# Designing a minibinder for a type-4 uracil-DNA glycosylase

The target was a type-4 uracil-DNA glycosylase from Eubacteriales.

Target sequence: MLKKLDNLYKDIALCTKCPLAADRTNPVRDNGDPEKAAAVLVGEAPGANEVKYGIPFAGEAGKKLSGYLALAGLAREDVYITNVVRCRPTSNGGRRNRTPSREIPSCGDWLNSELAIIRPKTVVTLGNISLKWICGKQYNIGNCHGKLLKAGDMAIIPMYHPAAAIYRRELDELIRAEFQKLGYYLKGNGLC

Starting minibinder sequence: MTVLERAAREAGTPIYIFDLDDPELEAIGRRLRAARSRRERREIYDALPADQRAFVDFMYPRLL

The two are predicted to dock like this:
Amino acid sequence: MLKKLDNLYKDIALCTKCPLAADRTNPVRDNGDPEKAAAVLVGEAPGANEVKYGIPFAGEAGKKLSGYLALAGLAREDVYITNVVRCRPTSNGGRRNRTPSREIPSCGDWLNSELAIIRPKTVVTLGNISLKWICGKQYNIGNCHGKLLKAGDMAIIPMYHPAAAIYRRELDELIRAEFQKLGYYLKGNGLC
Amino acid sequence: MTVLERAAREAGTPIYIFDLDDPELEAIGRRLRAARSRRERREIYDALPADQRAFVDFMYPRLL
Repeated sequence: MLKKLDNLYKDIALCTKCPLAADRTNPVRDNGDPEKAAAVLVGEAPGANEVKYGIPFAGEAGKKLSGYLALAGLAREDVYITNVVRCRPTSNGGRRNRTPSREIPSCGDWLNSELAIIRPKTVVTLGNISLKWICGKQYNIGNCHGKLLKAGDMAIIPMYHPAAAIYRRELDELIRAEFQKLGYYLKGNGLC
Repeated sequence: MTVLERAAREAGTPIYIFDLDDPELEAIGRRLRAARSRRERREIYDALPADQRAFVDFMYPRLL
């Protein structure tokens, strides 16, 4: 597993499948331990802080995520964190983050290869972009948050992206409650 | 084909959808833990609808 992931990330670091490669400075790689992870978390794309430090969820959304994981009884090291899009999507001049669009079909295959290597039992999608890439365009986070989508040995648990609570503060309490339920689910507390 | 669709196809199963806070699923878990024997757990399991059996297979793979 780890050797295959190392080779995959070497290929990702050299990728030129979309125009974002021209501005790539620091591939986001500090994802966690896939052999010990309780779940694989899938976000949207790196932002400015993530590319600066080479780690996923390094900004304000990352602080929210750490708080939500704590409610699930999980530290950051208890999960493996990745994204659909590998390079930071920016608008004119590179000063602003933007939502990925055309990059998703080009870049999302890296995620499929990553998940095929890890073979996670549990995947948590964070927001619409990862939900739709992993599950299909018919799925919407507004309808699917806090659910379990079970397929063979794999479970996918859609959650709102932590950034949603920064701007829609009413979602913070909802996301907190759903991460508490995730914690009970992953531990099998009182259900095993 | 998406990751979810491929997983369902490889397993030969539908995609099942559950609410994480479903009290009926919690109640199934309590019944399985309260069972006094493997035989009783198997009887509870066999009486479940197919989707709830799929949940139990994922959640409690070693109870049966």

All structures and all gains or losses in binding described here were computed, and none was checked by experiment.

## The binder's strand and second helix

The first candidate carried Ile17Thr, and the calculation was indifferent to it. In the binder's strand, isoleucine had rested against target Lys147 and Leu149, and threonine reached both too. A smaller, more polar side chain with the same branching apparently sufficed. The starting design remained the parent sequence, the one on which new changes were made and against which they were judged.

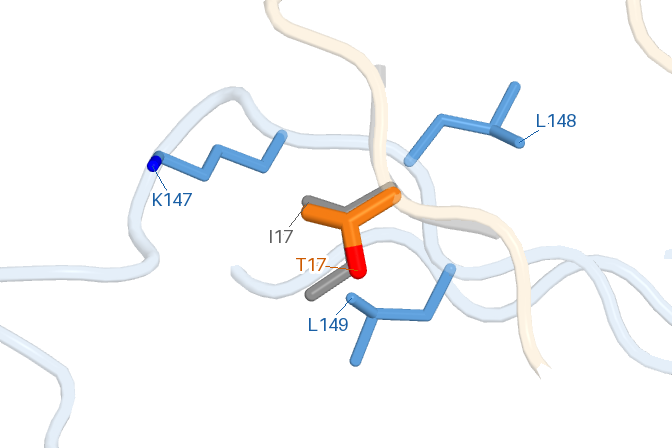
Ile17Thr beside target Lys147, Leu148 and Leu149, with the old side chain in gray, the new one in orange and target residues in blue. Dashes in these pictures mark polar contacts in a single prediction; some don't hold up in repeat predictions, and the text doesn't count them.

Arg33Glu, in the binder's second helix, had a neutral predicted effect. Arginine had made no consistent contact with the target, whereas glutamate lay against target Leu191. Neither that contact nor the reversed charge made an evident difference, and the change was not kept.

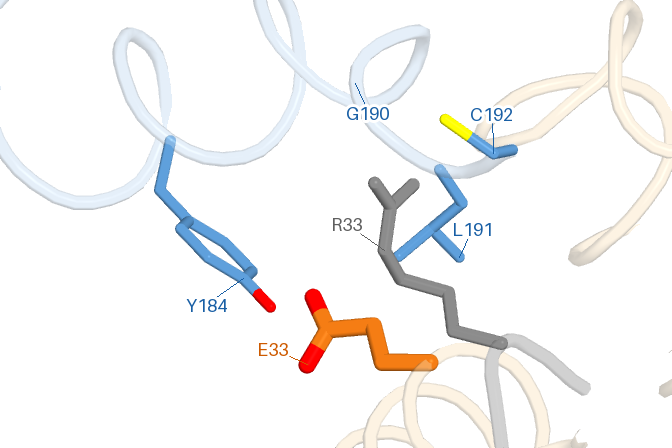
Arg33Glu near target Tyr184, Gly190 and Leu191.

## Around target Lys150, Lys181 and Tyr185

Glu5Gln with Phe58Asn was disfavored by the calculation. Binder position 5 only grazed target Cys135 and Gln138 in either form. In the binder's fourth helix, Phe58 had lain against target Lys150 and Ala155. Asparagine kept the first contact, lost the second, and formed hydrogen bonds with target Tyr185 and Asn189. Polar groups must give up water to make such bonds, so these may have been poor compensation for the ring, although the two changes were not separated. Both were dropped.

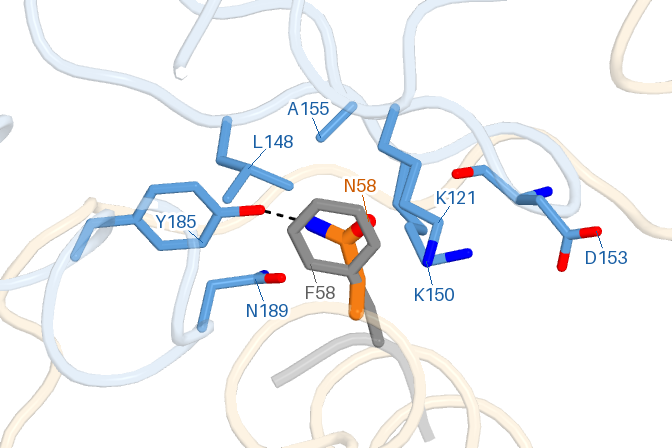
Phe58Asn among target Lys150, Ala155, Tyr185 and Asn189.

The predicted effect of Tyr16Ala with Asp21Glu was negative. Alanine preserved the strand's backbone hydrogen bond to target Lys150. In the binder's following loop, Asp21 had touched target Lys181; the longer glutamate formed a salt bridge with it but also approached the like-charged target Glu178. Binder Asp19 lost its salt bridge to target Lys147. Either charge effect, or removal of the tyrosine ring, could have been responsible, and the pair was discarded.

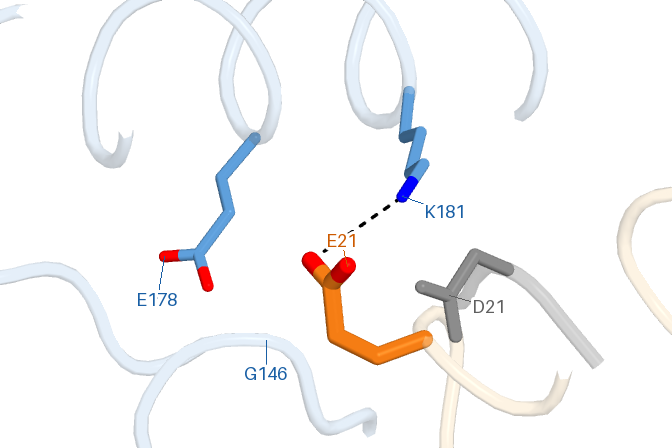
Asp21Glu near target Glu178 and Lys181.

Leu20Pro was favored by the calculation and gave a new parent sequence. Leucine, just past the binder's strand, had made a backbone hydrogen bond to target Gly146 and contacted that residue, Lys147, Leu148 and Tyr185. Proline, which has no backbone amide hydrogen to donate, kept only the Lys147 contact in this model, and the salt bridge from binder Asp19 also disappeared. The contacts did not explain the gain. One possibility was that proline's ring held the loop in a suitable shape.

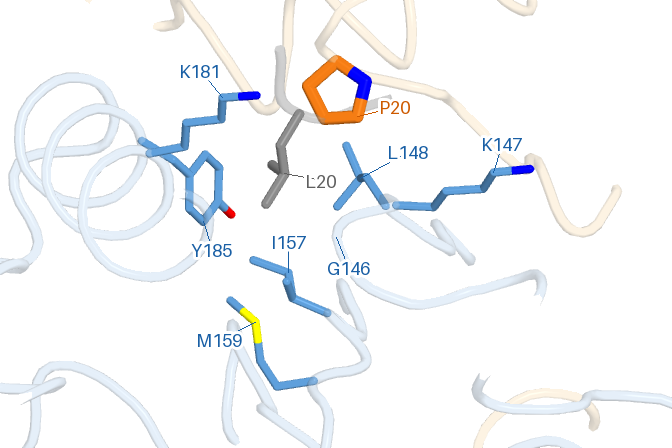
Leu20Pro beside target Gly146, Lys147, Leu148 and Tyr185.

Thr2Leu with Phe58Gln had a negative predicted effect and was set aside. Binder Thr2 had formed hydrogen bonds to the backbone of target Ile134 and Cys135; leucine, lacking a hydroxyl, merely touched target Gly136. Glutamine at binder position 58 retained the ring's contacts with target Leu148, Lys150, Ala155 and Tyr185, adding hydrogen bonds to Lys150, Tyr185 and Asn189. Once again an amide had replaced this ring in a disfavored candidate, but the lost threonine bonds were also a plausible cause.

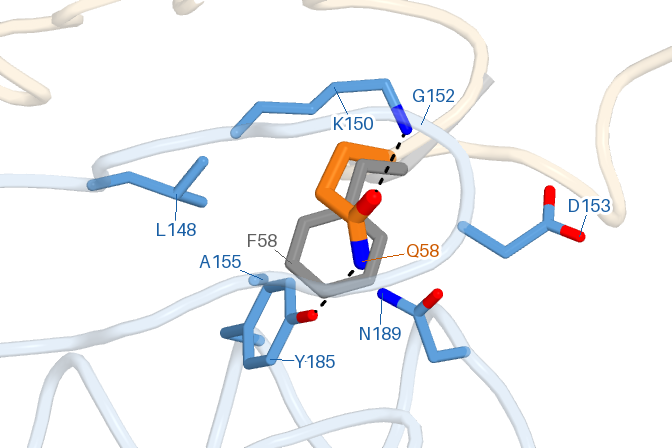
Phe58Gln among target Leu148, Lys150, Ala155, Tyr185 and Asn189.

For Glu5Arg with Phe18Leu, the predicted effect was negligible. Binder position 5 went from brushing the target to having no stable contact. In the binder's strand, leucine kept phenylalanine's backbone hydrogen bond and packing with target Leu148 but no longer reached Lys150. Binder Thr2 also lost its hydrogen bonds, suggesting that these were not indispensable. The parent sequence stayed as it was.

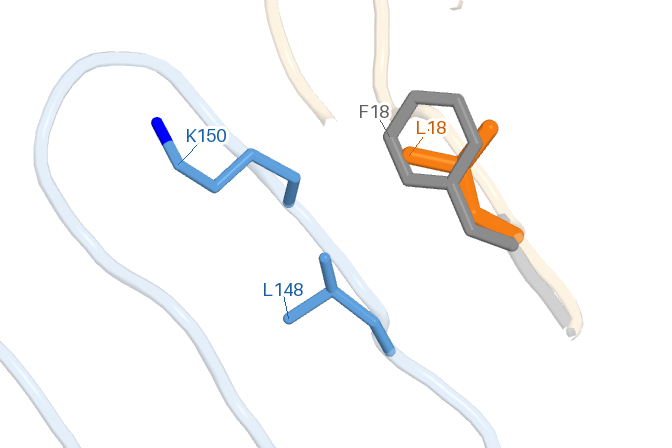
Phe18Leu beside target Leu148 and Lys150.

## The first helix and the loops flanking the strand

Leu4Ile with Ala54Ser had a positive predicted effect, and both entered the parent sequence. At the start of the binder's first helix, Leu4 had made a backbone hydrogen bond to target Ile134 and nestled against Cys135, Leu149 and Ala151. Isoleucine retained all of this and reached target Ile156, a contact leucine had shown in the starting design. Binder position 54 stayed at the fringe, near target Lys150. A better fit of isoleucine to this nonpolar patch was plausible, though serine could have contributed.

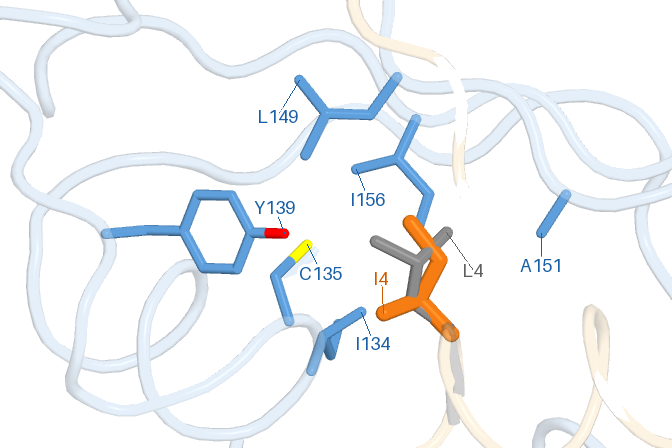
Leu4Ile among target Ile134, Cys135, Leu149, Ala151 and Ile156.

The calculation strongly disfavored Val3Ile with Ile4Trp, and neither was kept. Tryptophan retained the contacts of binder Ile4, extended to target Tyr139 and Lys150, and formed a hydrogen bond with Tyr139. Binder position 3 still touched target Leu115 and Met154 and gained Asn112, but lost both its packing and its backbone hydrogen bond with Ile134. The added bulk may have unseated the end of the helix.

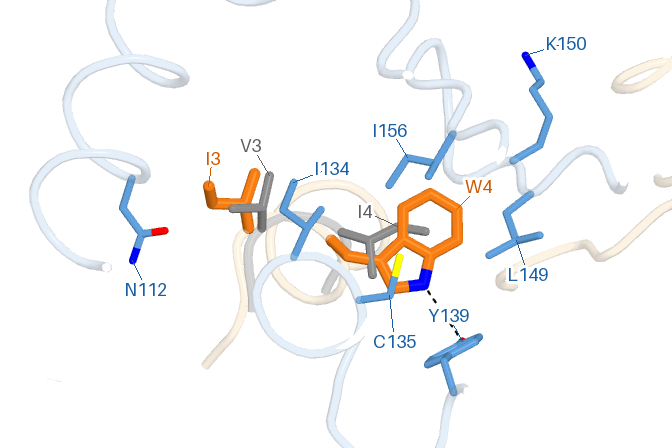
Val3Ile and Ile4Trp near target Asn112, Ile134, Tyr139 and Leu149.

Ile4Trp with Phe18Met also had a large negative predicted effect and was dropped. Methionine reproduced the contacts of binder Phe18 with target Leu148 and Lys150. Tryptophan added a contact with Lys150, but binder positions 3 and 4 both lost their backbone hydrogen bonds to target Ile134. Since Val3 was unchanged this time, suspicion fell on the tryptophan common to both candidates.

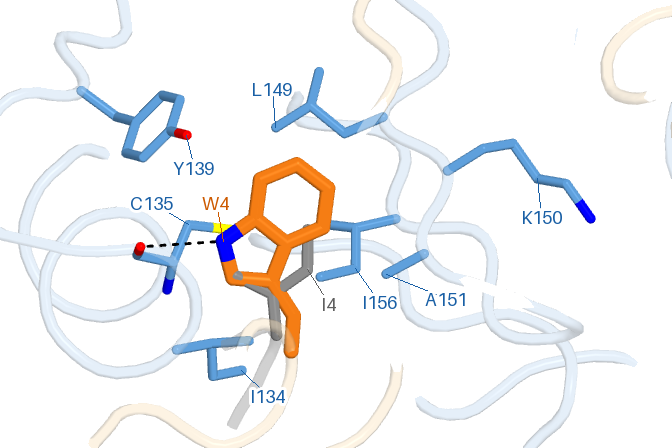
Ile4Trp among target Ile134, Cys135, Leu149, Lys150 and Ile156.

Pro14Gln with Pro20Trp was disfavored in the calculation. Binder position 14 only skimmed target Lys150 and Ala151, before and after. In the current parent sequence, Pro20 touched target Lys147 and Tyr185; tryptophan left Lys147 and spread across Leu148, Ile157, Lys181, Leu182 and Tyr185. Removing a proline from each loop may have cost more in flexibility than the broader contact repaid, although neither change was isolated. Both prolines stayed.

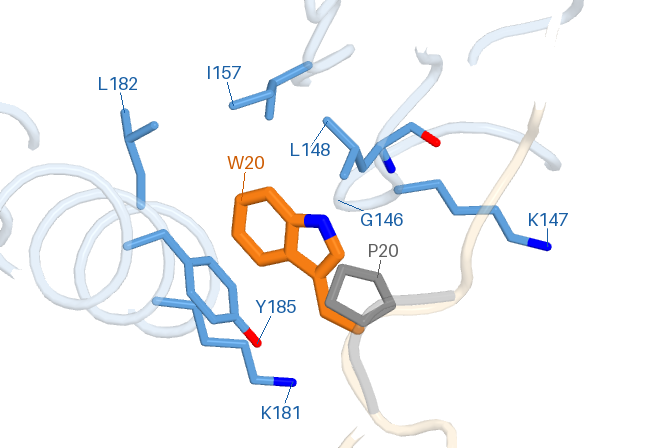
Pro20Trp among target Leu148, Ile157, Lys181, Leu182 and Tyr185.

Ile4Tyr, made alone, was strongly disfavored by the calculation. Tyrosine kept isoleucine's contacts and added target Tyr139 and Lys150, while binder Val3 lost its packing against target Ile134. An aromatic ring here was thus sufficient for a large predicted loss. All three aromatic candidates had disturbed the contact between binder position 3 and Ile134, which suggested that the site was too tight for them. Ile4 was retained.

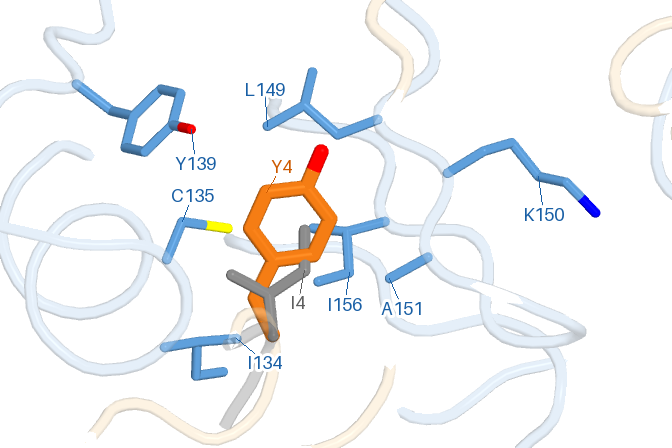
Ile4Tyr among target Ile134, Tyr139, Leu149, Lys150 and Ile156.

## The fourth helix and the target's C-terminal region

Phe58Trp was neither favored nor disfavored by the calculation. Tryptophan covered the same target residues as phenylalanine, namely Leu148, Lys150, Ala155, Ile157 and Tyr185, and added a hydrogen bond to Thr122. This site seemed to have room for a larger ring, but the extra bond brought no clear predicted benefit, and Phe58 stayed.

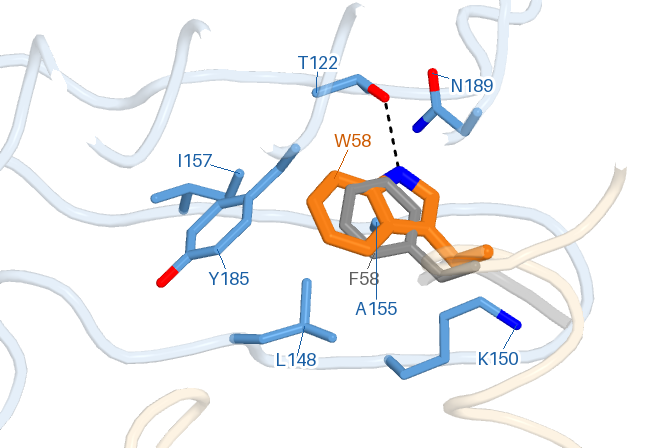
Phe58Trp among target Thr122, Leu148, Lys150, Ile157 and Tyr185.

The predicted effect of Glu26Lys with Pro61Arg was positive, and both were carried into the parent sequence. Binder position 26 had no lasting target contact in either form. Pro61 had rested on target Gly188 and Asn189. Arginine formed hydrogen bonds to the backbone of target Tyr185 and Leu186, and its own backbone bonded to Gly188, as did that of binder Arg62. Carbonyl groups exposed at the end of a helix, as in this part of the target, suit a positively charged hydrogen-bond donor. That made Arg61 the likelier contributor, though it was not tested alone.

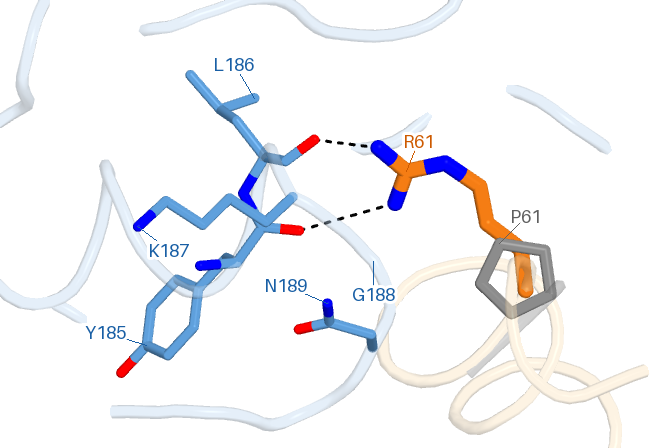
Pro61Arg beside target Tyr185, Leu186, Gly188 and Asn189.

Tyr60Phe left predicted binding essentially level and was not adopted. Either ring in the binder's fourth helix lay on target Gly190, so the tyrosine hydroxyl appeared to add little.

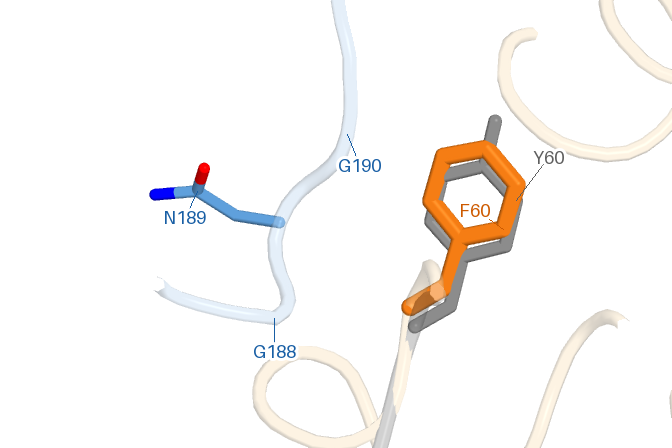
Tyr60Phe near target Gly188, Asn189 and Gly190.

Arg61Thr with Leu63Ser had a strongly negative predicted effect and was discarded. Threonine lost all of arginine's hydrogen bonds to target Tyr185, Leu186 and Gly188, and serine lost leucine's contact with Asn189. Between them, binder Arg62 let go of target Lys187 and Asn189. The short side chains seemed unable to hold this end of the binder in place, although their separate shares were unknown.

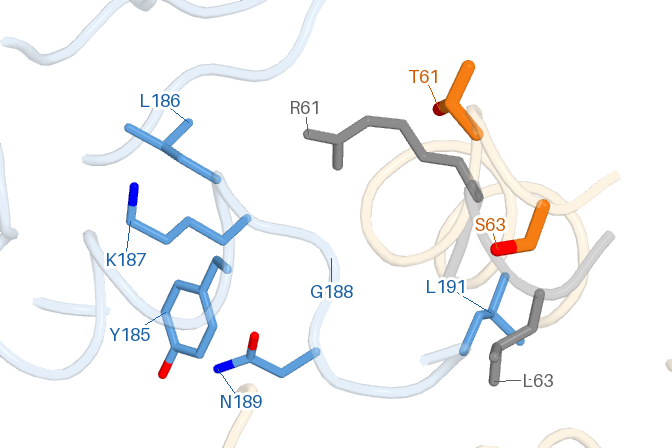
Arg61Thr and Leu63Ser near target Tyr185, Leu186, Gly188 and Asn189.

## The strand beside target Leu149

Ile15Val with Ile17Met made no appreciable difference to the prediction. Binder position 15 remained marginal, near target Tyr139, Lys150 and Ala151. Methionine kept the contact of binder Ile17 with target Leu149 and added Lys147. Like the earlier threonine, it suggested a tolerant position, and the parent sequence was unchanged.

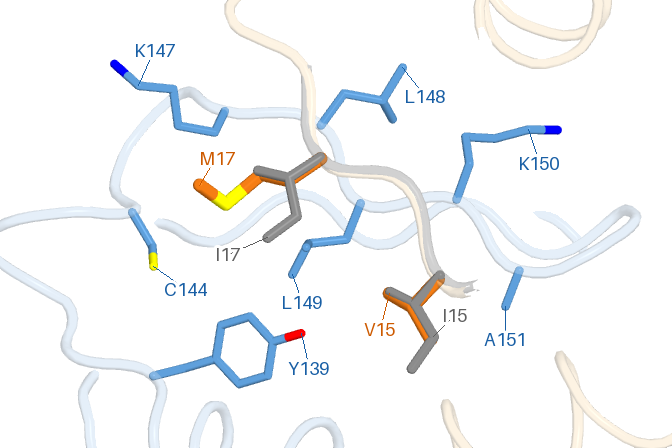
Ile15Val and Ile17Met near target Tyr139, Lys147, Leu149 and Lys150.

## What the predictions favored against this target

The best design combined Leu4Ile, Leu20Pro, Glu26Lys, Ala54Ser and Pro61Arg. The calculation favored it strongly over the starting design and modelled its interface with confidence.

Final minibinder sequence: MTVIERAAREAGTPIYIFDPDDPELKAIGRRLRAARSRRERREIYDALPADQRSFVDFMYRRLL

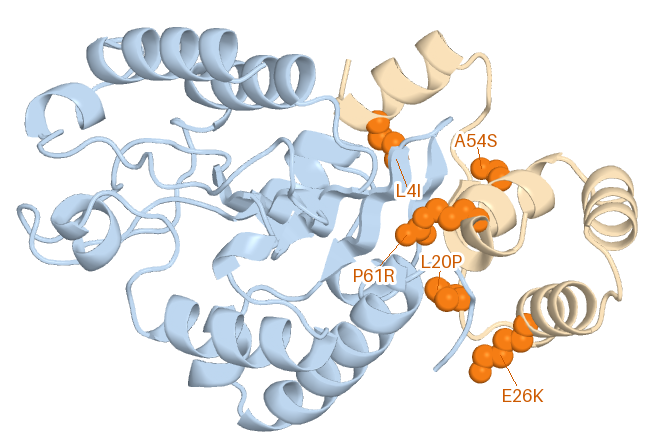
The whole final complex, with the target in pale blue, the binder in pale orange and side chains that differ from the start as orange spheres.

In the binder's first helix, the predictions favored compact aliphatic residues: Val3 against target Leu115, Ile134 and Met154, and Ile4 against Cys135, Leu149, Ala151 and Ile156, both with backbone bonds to Ile134. Tyrosine or tryptophan at position 4 was the clearest thing to avoid.

The binder's strand paired through the backbone of positions 16 and 18 with target Lys150 and Leu148. It tolerated threonine or methionine at 17 and leucine at 18, while proline was favored in the loop at 20.

In the fourth helix, the predictions favored an aromatic ring at binder position 58, over target Leu148, Lys150 and Tyr185; candidates with an amide there fared worse. They also favored Arg61 bonding to the target backbone at Tyr185, Leu186 and Gly188, with Arg62 and Leu63 alongside, and disfavored shortening positions 61 and 63 together. Across these sites, added contacts alone were a poor guide to predicted binding, and side chains that fitted without disturbing their neighbors generally did better.